# Mutating a minibinder against a Methylobacterium MmcQ/YjbR protein

The target is an MmcQ/YjbR family DNA-binding protein from Methylobacterium.

Target sequence: MSRRTARSLPGVEERITAQGPAFRVGRKLLARLDQDGVSLLVGVCADEREMLIEAEPRTFSDTGCRQSHLRLRVHLAYVDERTLQRILWQSWRERAPKRLQQRSAGP

Starting binder: NPDERRIKIEVDPEGVPEGYKVSVNAVRKKDGLTDVDITVEDPNGRVVVEIELRGDLKRVRMRARPDASQEAIKAAEQIANNIARYLRSQ

Backbone model:
Amino acid sequence: MSRRTARSLPGVEERITAQGPAFRVGRKLLARLDQDGVSLLVGVCADEREMLIEAEPRTFSDTGCRQSHLRLRVHLAYVDERTLQRILWQSWRERAPKRLQQRSAGP
Amino acid sequence: NPDERRIKIEVDPEGVPEGYKVSVNAVRKKDGLTDVDITVEDPNGRVVVEIELRGDLKRVRMRARPDASQEAIKAAEQIANNIARYLRSQ
Repeated sequence: MSRRTARSLPGVEERITAQGPAFRVGRKLLARLDQDGVSLLVGVCADEREMLIEAEPRTFSDTGCRQSHLRLRVHLAYVDERTLQRILWQSWRERAPKRLQQRSAGP
Repeated sequence: NPDERRIKIEVDPEGVPEGYKVSVNAVRKKDGLTDVDITVEDPNGRVVVEIELRGDLKRVRMRARPDASQEAIKAAEQIANNIARYLRSQ
């Protein structure tokens, strides 16, 4: 489910990292499957990350890795599909080149 | 072999112990990866763990220094497991 959703984003390429499948737009990673195999790591701005964790702390957590921009951990068993789509589109908007965004209408 | 390409596999800092460096090199053939080499360097630049995946990524050999930290060994093993899980049958 999450893999298919990420691949549908405009200009997104799936890349294989040593830790698992990852999704990149331009030169930036927007998401990666966590090594636990049941979570997705997603990059969103700090304000959105904090809000999500506060609202649903069993679904969302902070990875705590200061060297990584993929700081939002999303527990795939608990997250609603529409919420995951929205989060992935937000990550994409924060990372995609402006020319690509001008040509694309995301949800 | 002209039908093989050497590639470096990207390693995300998430899941690598702070101060350590993990390098993953592989040979790509038509339908997947073969011959994967994983090296872990400690903060002083010493190679402390090496893992080789061979035989369609089914044979695993690990070499670790006697003083390698358990954190480094676990990180290397987890990466090897993920490569076998996600990359063997692409």

All structures and outcomes here were computed from predicted complexes rather than measured.

## Mutant 1: Q78K

Q78K improved predicted binding greatly and became the working design. On the binder's helix, glutamine and lysine both rested against target Q35. Elsewhere, binder V11 gained contact with target A18, while binder E10 left target T17. These small shifts do not clearly explain so large a gain.

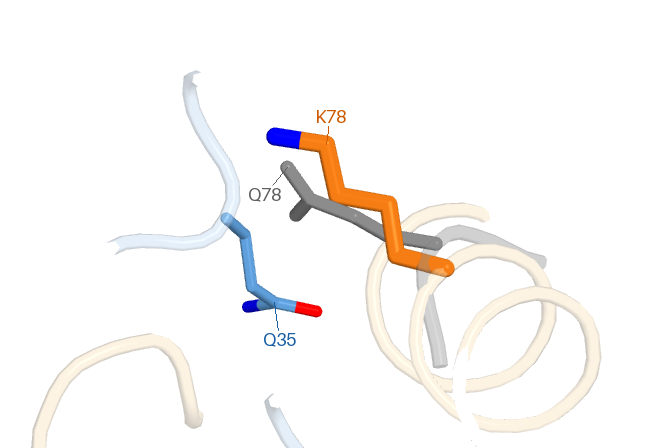
Q78K beside target Q35, with the old side chain gray, the new one orange and target residues blue. Dashes in these pictures mark polar contacts in a single prediction; the text follows the consensus of the predictions, so the two can differ.

## Mutant 2: R5E

R5E made a far poorer predicted binder and was dropped. The arginine, on the binder's first strand, had no lasting contact with the target, yet the mutant could not be placed reliably. The contacts offer no explanation.

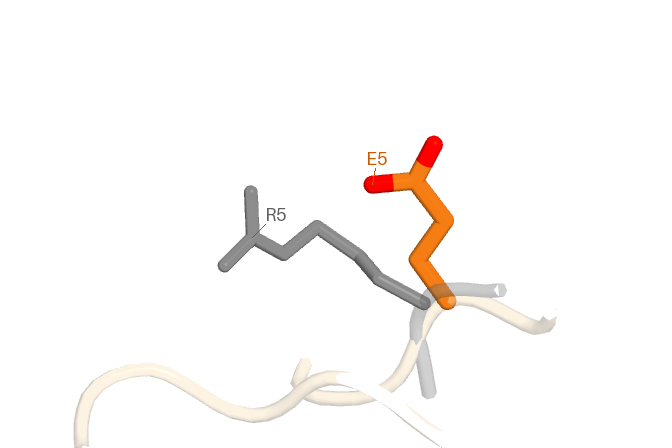
R5E, with no target residue near enough to draw.

## Mutant 3: E10Y, E14D

With E10Y and E14D, predicted binding improved, and both were kept. In the binder's loop, position 10 traded a salt bridge to target R15 for contact with T17 and L29, keeping its backbone hydrogen bond to A18. The shorter D14 lost target R73 and L41 but still paired with R32. An aromatic ring may suit the partly nonpolar T17/L29 surface, though neither mutation was tested alone.

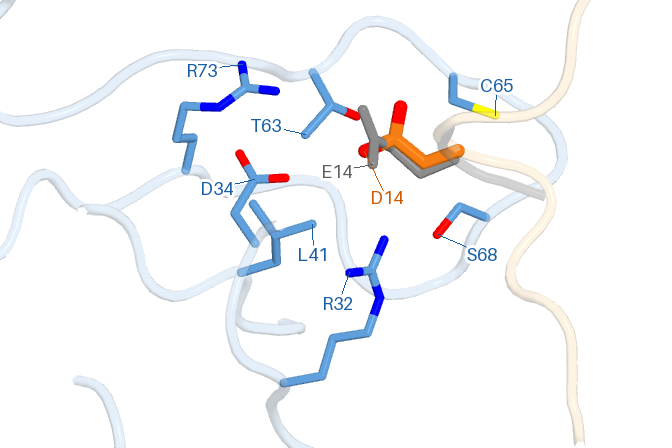
E14D among target R32, D34, L41, T63, C65, S68 and R73.

## Mutant 4: R5E

R5E, tried on the updated working design, left predicted binding essentially unchanged and was not kept. Neither side chain engaged the target. The same mutation can evidently fare differently in a different background.

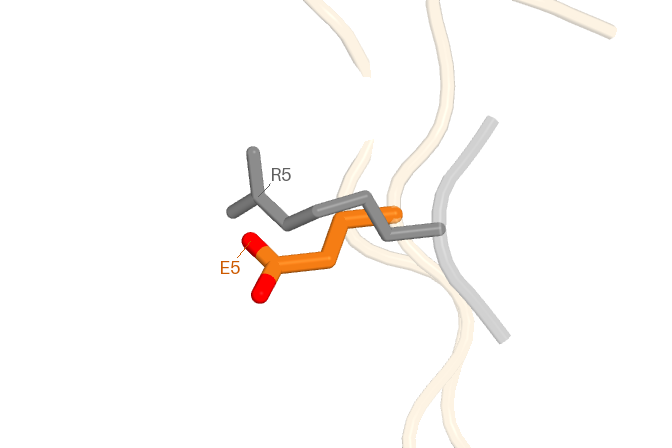
R5E, with no target residues in drawing range.

## Mutant 5: P13A, V16T, I79L, Y86A

Combining P13A, V16T, I79L and Y86A sharply reduced predicted binding, and the set was discarded. Binder P13 had touched target Q67, V16 had grazed Q19, I79 had met A18, and Y86 had covered G20 and P21. The mutant's position was uncertain. Losing a rigid proline or a broad ring could each have contributed.

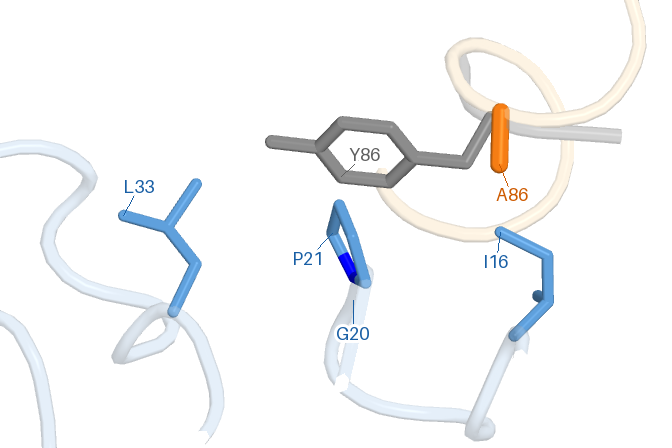
Y86A near target I16, G20, P21 and L33.

## Mutant 6: D12E, P13S, V16F, N82S

The mutant carrying D12E, P13S, V16F and N82S was predicted to bind far more weakly and was set aside. Binder D12 had formed a salt bridge with target R32 and hydrogen bonds with Q19 and S68, while N82 had bonded to the Q19 backbone and Q35. No dependable binding mode emerged, perhaps because such bonds need side chains of a particular length.

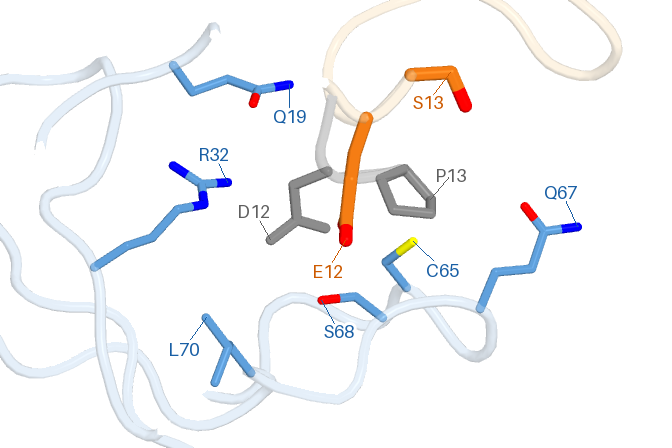
D12E and P13S near target Q19, R32, C65, Q67, S68 and L70.

## Mutant 7: I9F, Y10R, I79P, I83V

I9F, Y10R, I79P and I83V together gave a much poorer predicted binder, and none was kept. All the replaced residues had contacted target A18, and the mutant found no convincing placement. Proline tends to break helices, making I79P a suspect, though not an isolated one.

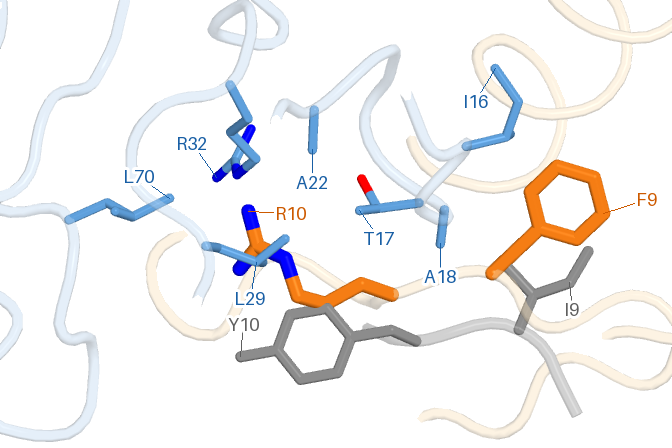
Y10R and I9F near target I16, T17, A18, A22, L29, R32 and L70.

## Mutant 8: D12E, D14L

D12E with D14L cut predicted binding heavily, so the working design stayed. The binder docked differently: E12 formed salt bridges with target R15 and R24, while L14 lay against T17, Q19 and R32. Both original aspartates had paired with target R32, so they may help hold the loop in register.

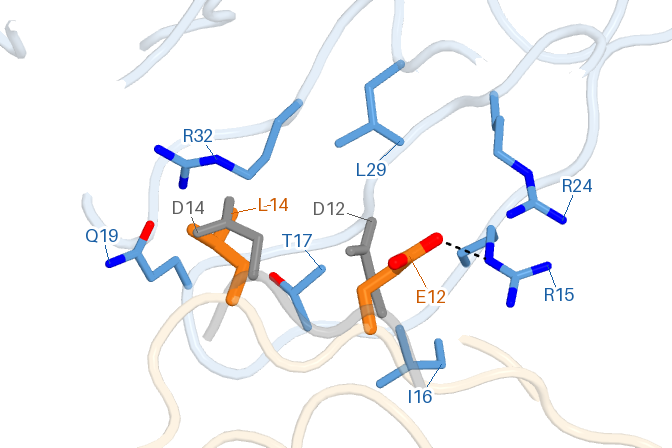
D14L and D12E with target R15, I16, T17, Q19, R24, L29 and R32.

## Mutant 9: I9V, D14E, N82A, Y86A

After I9V, D14E, N82A and Y86A, predicted binding was greatly reduced, and the mutant was dropped. It had no trustworthy docked position. Glutamate at 14 had worked in earlier designs, so trimming the other side chains, which met target T17 through P21, seems the likelier cause.

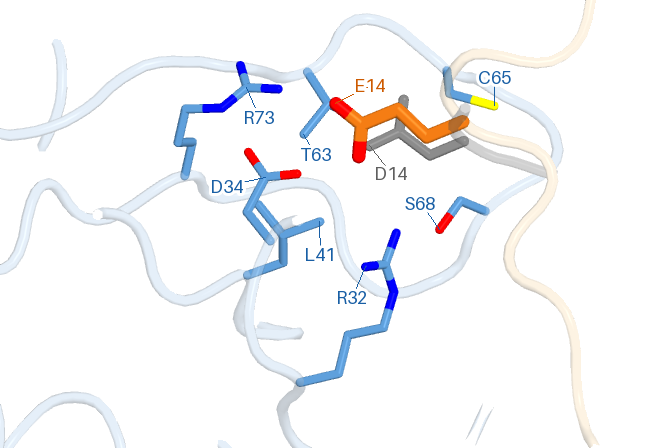
D14E amid target R32, D34, L41, T63, C65, S68 and R73.

## Mutant 10: Q70E

Q70E was predicted to bind more weakly and was not kept. This position on the binder's helix made no persistent target contact with either residue, so the contacts leave the loss unexplained.

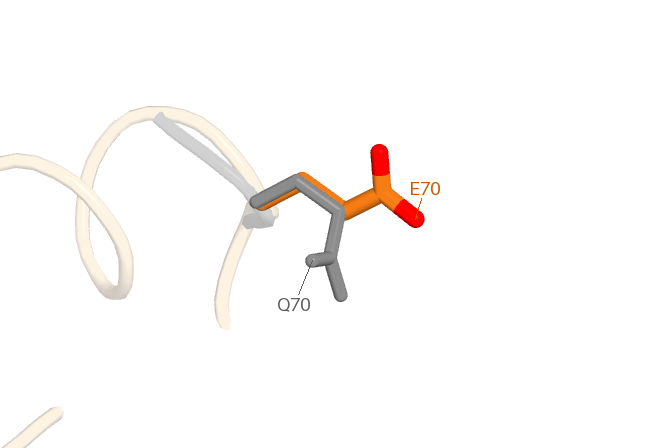
Q70E, with no target residue close enough to show.

## Mutant 11: Y10E, D14F, E77R, Y86H

Y10E, D14F, E77R and Y86H yielded a far poorer predicted binder, which was discarded. Its placement was unreliable. Binder E77 had been away from the interface, but the other mutations removed the acid facing target R32 and the tyrosines against target L29 and P21, any of which might matter.

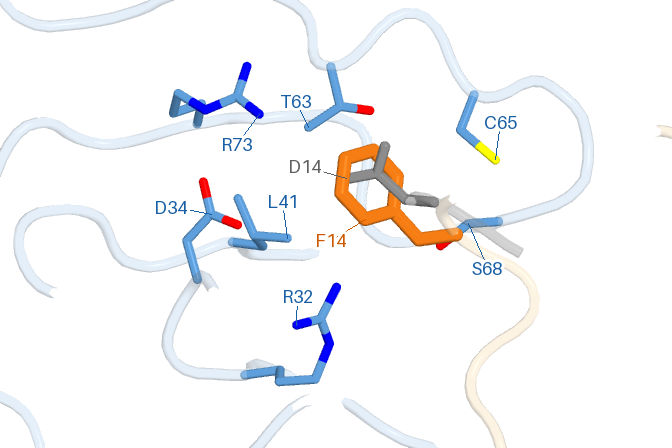
D14F among target R32, D34, L41, T63, C65, S68 and R73.

## Mutant 12: I83Q

I83Q alone reduced predicted binding drastically and was dropped. The isoleucine had reached from the binder's helix to target A18, and with glutamine the complex was poorly defined. A polar amide probably fits badly against alanine's methyl group, and could also disturb the binder's own packing.

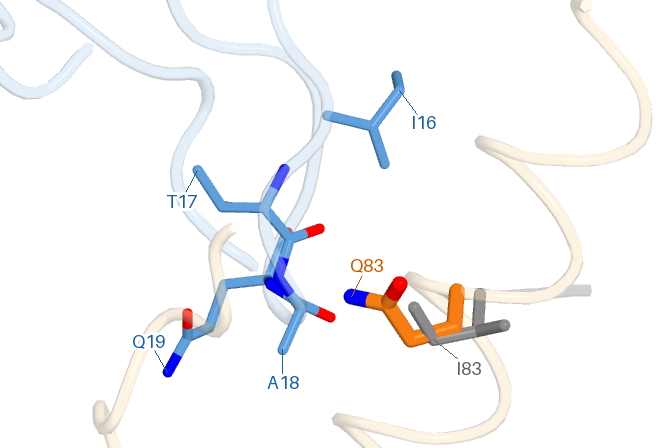
I83Q beside target I16, T17, A18 and Q19.

## Mutant 13: E77K

With E77K, predicted binding stayed about level, and the working design stood. Neither residue at this helix position engaged the target, which may be why reversing the charge mattered little.

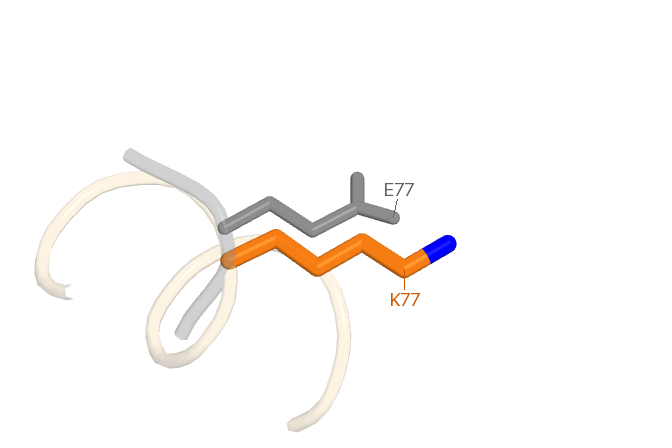
E77K, with no target residue near enough to appear.

## Mutant 14: V11L

V11L was predicted to bind much more weakly and was not kept. Valine in the binder's loop had nestled against target A18, whereas the leucine mutant could not be docked with confidence. Valine's compact, branched shape may suit both this spot and an extended backbone.

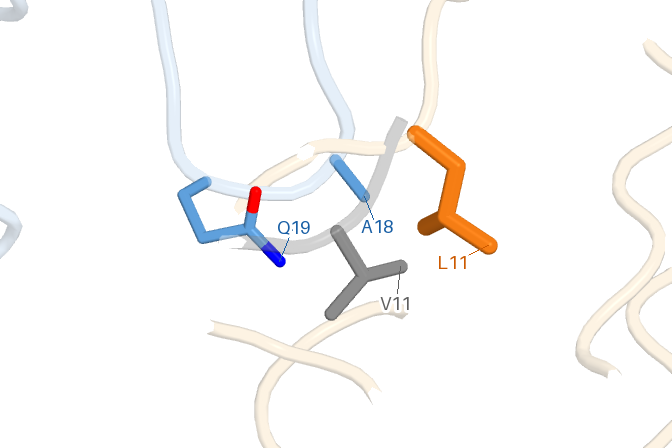
V11L next to target A18 and Q19.

## Mutant 15: D12N, Y86L

Pairing D12N with Y86L produced a much poorer predicted binder, and both were dropped. No reliable complex formed in the model. Asparagine lacks the charge for a salt bridge to target R32, and leucine lacks the flat ring that lay over target G20 and P21. Either could be responsible.

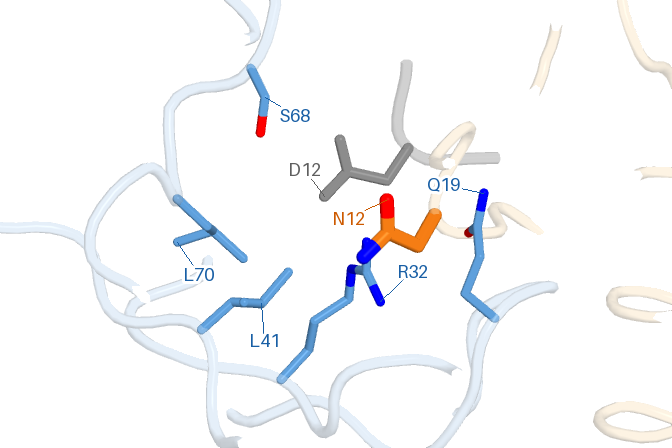
D12N near target Q19, R32, L41, S68 and L70.

## Mutant 16: V11A, D14E

V11A and D14E lowered predicted binding steeply, leaving the working design in place. The mutant's docking was uncertain. Since earlier designs tolerated E14, suspicion leans toward alanine offering too little surface to target A18, though the pair was not separated.

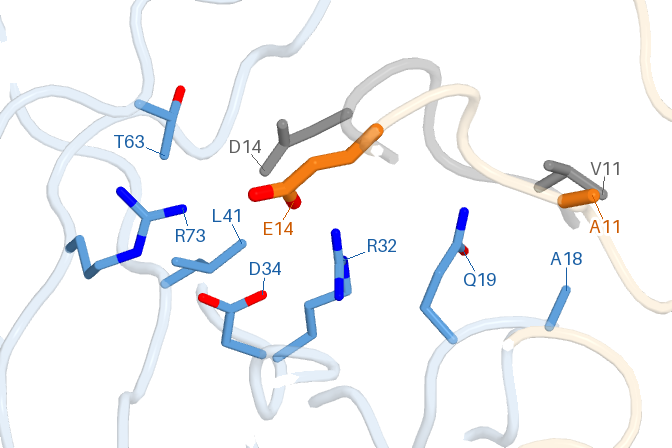
D14E and V11A with target A18, Q19, R32, D34, L41, T63 and R73.

## Mutant 17: S23T, A75M, E77K, I83L

S23T, A75M, E77K and I83L made a better predicted binder, and all entered the working design. Only position 83 met the target, where leucine brushed I16, T17 and A18 in place of isoleucine's firmer contact with A18.

Binder N82 gained hydrogen bonds to the target's T17 and A18 backbone and lost its bond to Q35. Binder D14 lost its backbone bond to target Q19, and Y86 left target G20. The helix may have settled more favorably, but no single mutation can be credited.

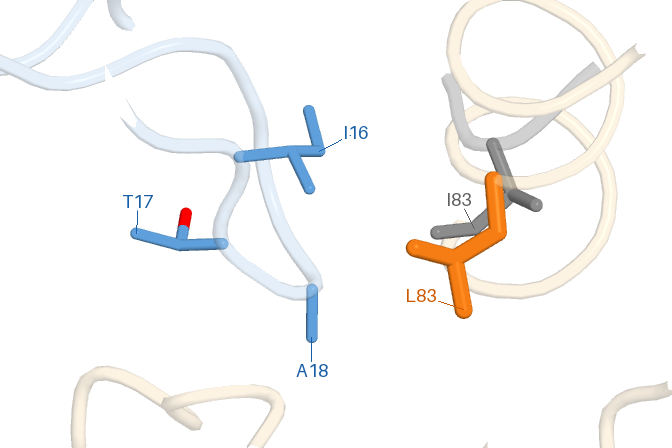
I83L beside target I16, T17 and A18.

## Mutant 18: V11N, L87I

With V11N and L87I, predicted binding was reduced, and neither was kept. Binder N11 still touched target A18 and added a hydrogen bond to Q19. However, I87 lost leucine's contact with target I16, and binder Y86 slipped off target P21. The new bond apparently did not make up for the lost nonpolar contact.

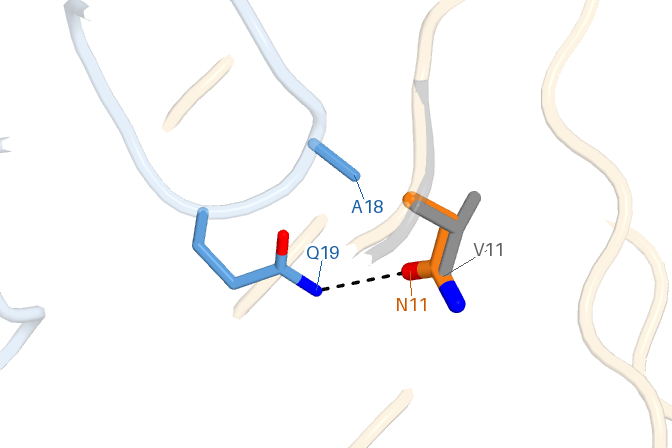
V11N next to target A18 and Q19.

## Mutant 19: N25R

N25R left predicted binding about the same and was not adopted. Both residues, on the binder's second strand, stayed clear of the target. Binder D14 picked up contact with target T63, to no evident benefit.

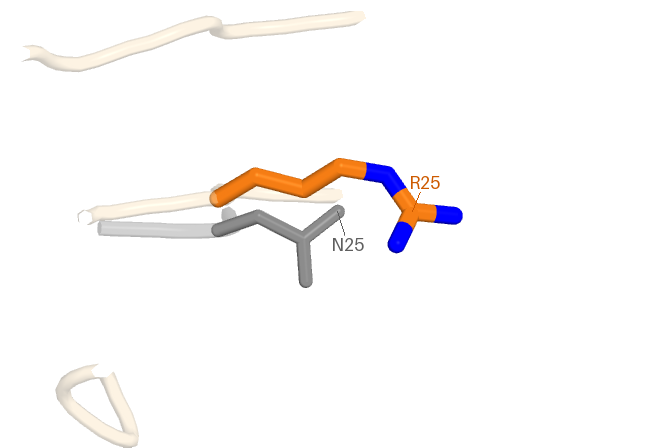
N25R, with no target residue within drawing distance.

## What this target wants

The best design was mutant 17, carrying E10Y, E14D, S23T, A75M, E77K, Q78K and I83L. It was a far better predicted binder than the starting design, with a confidently modelled interface.

Final binder: NPDERRIKIYVDPDGVPEGYKVTVNAVRKKDGLTDVDITVEDPNGRVVVEIELRGDLKRVRMRARPDASQEAIKMAKKIANNLARYLRSQ

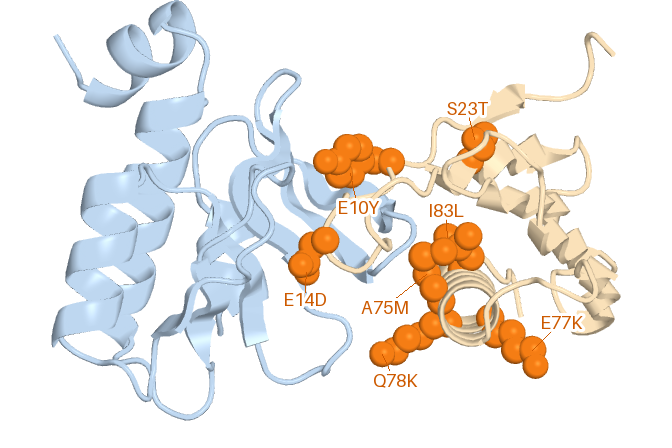
The final complex, with the target pale blue, the binder pale orange and side chains that differ from the start as orange spheres.

The predictions favor a binder that grips the target's I16–P21 segment with both a loop and a helix. In the loop, that means nonpolar I9 and compact V11 against target A18, and aromatic Y10 over T17 and L29 with its backbone bonded to A18. Acidic side chains at binder 12 and 14 pair with target R32, while P13 between them rests on Q67 and S68.

On the helix, the predictions favor lysine at 78 beside target Q35 and asparagine at 82 bonding to the target backbone. They also favor aliphatic residues at 79 and 83 near target A18, with Y86 and L87 covering target P21 and I16.

The clearest things to avoid are leucine at binder 11 and glutamine at 83, each very costly alone, along with the unexplained penalty of glutamate at 70. Replacing D12 or Y86, or putting a hydrophobic residue at 14, always accompanied large predicted losses, although only in combination with other mutations.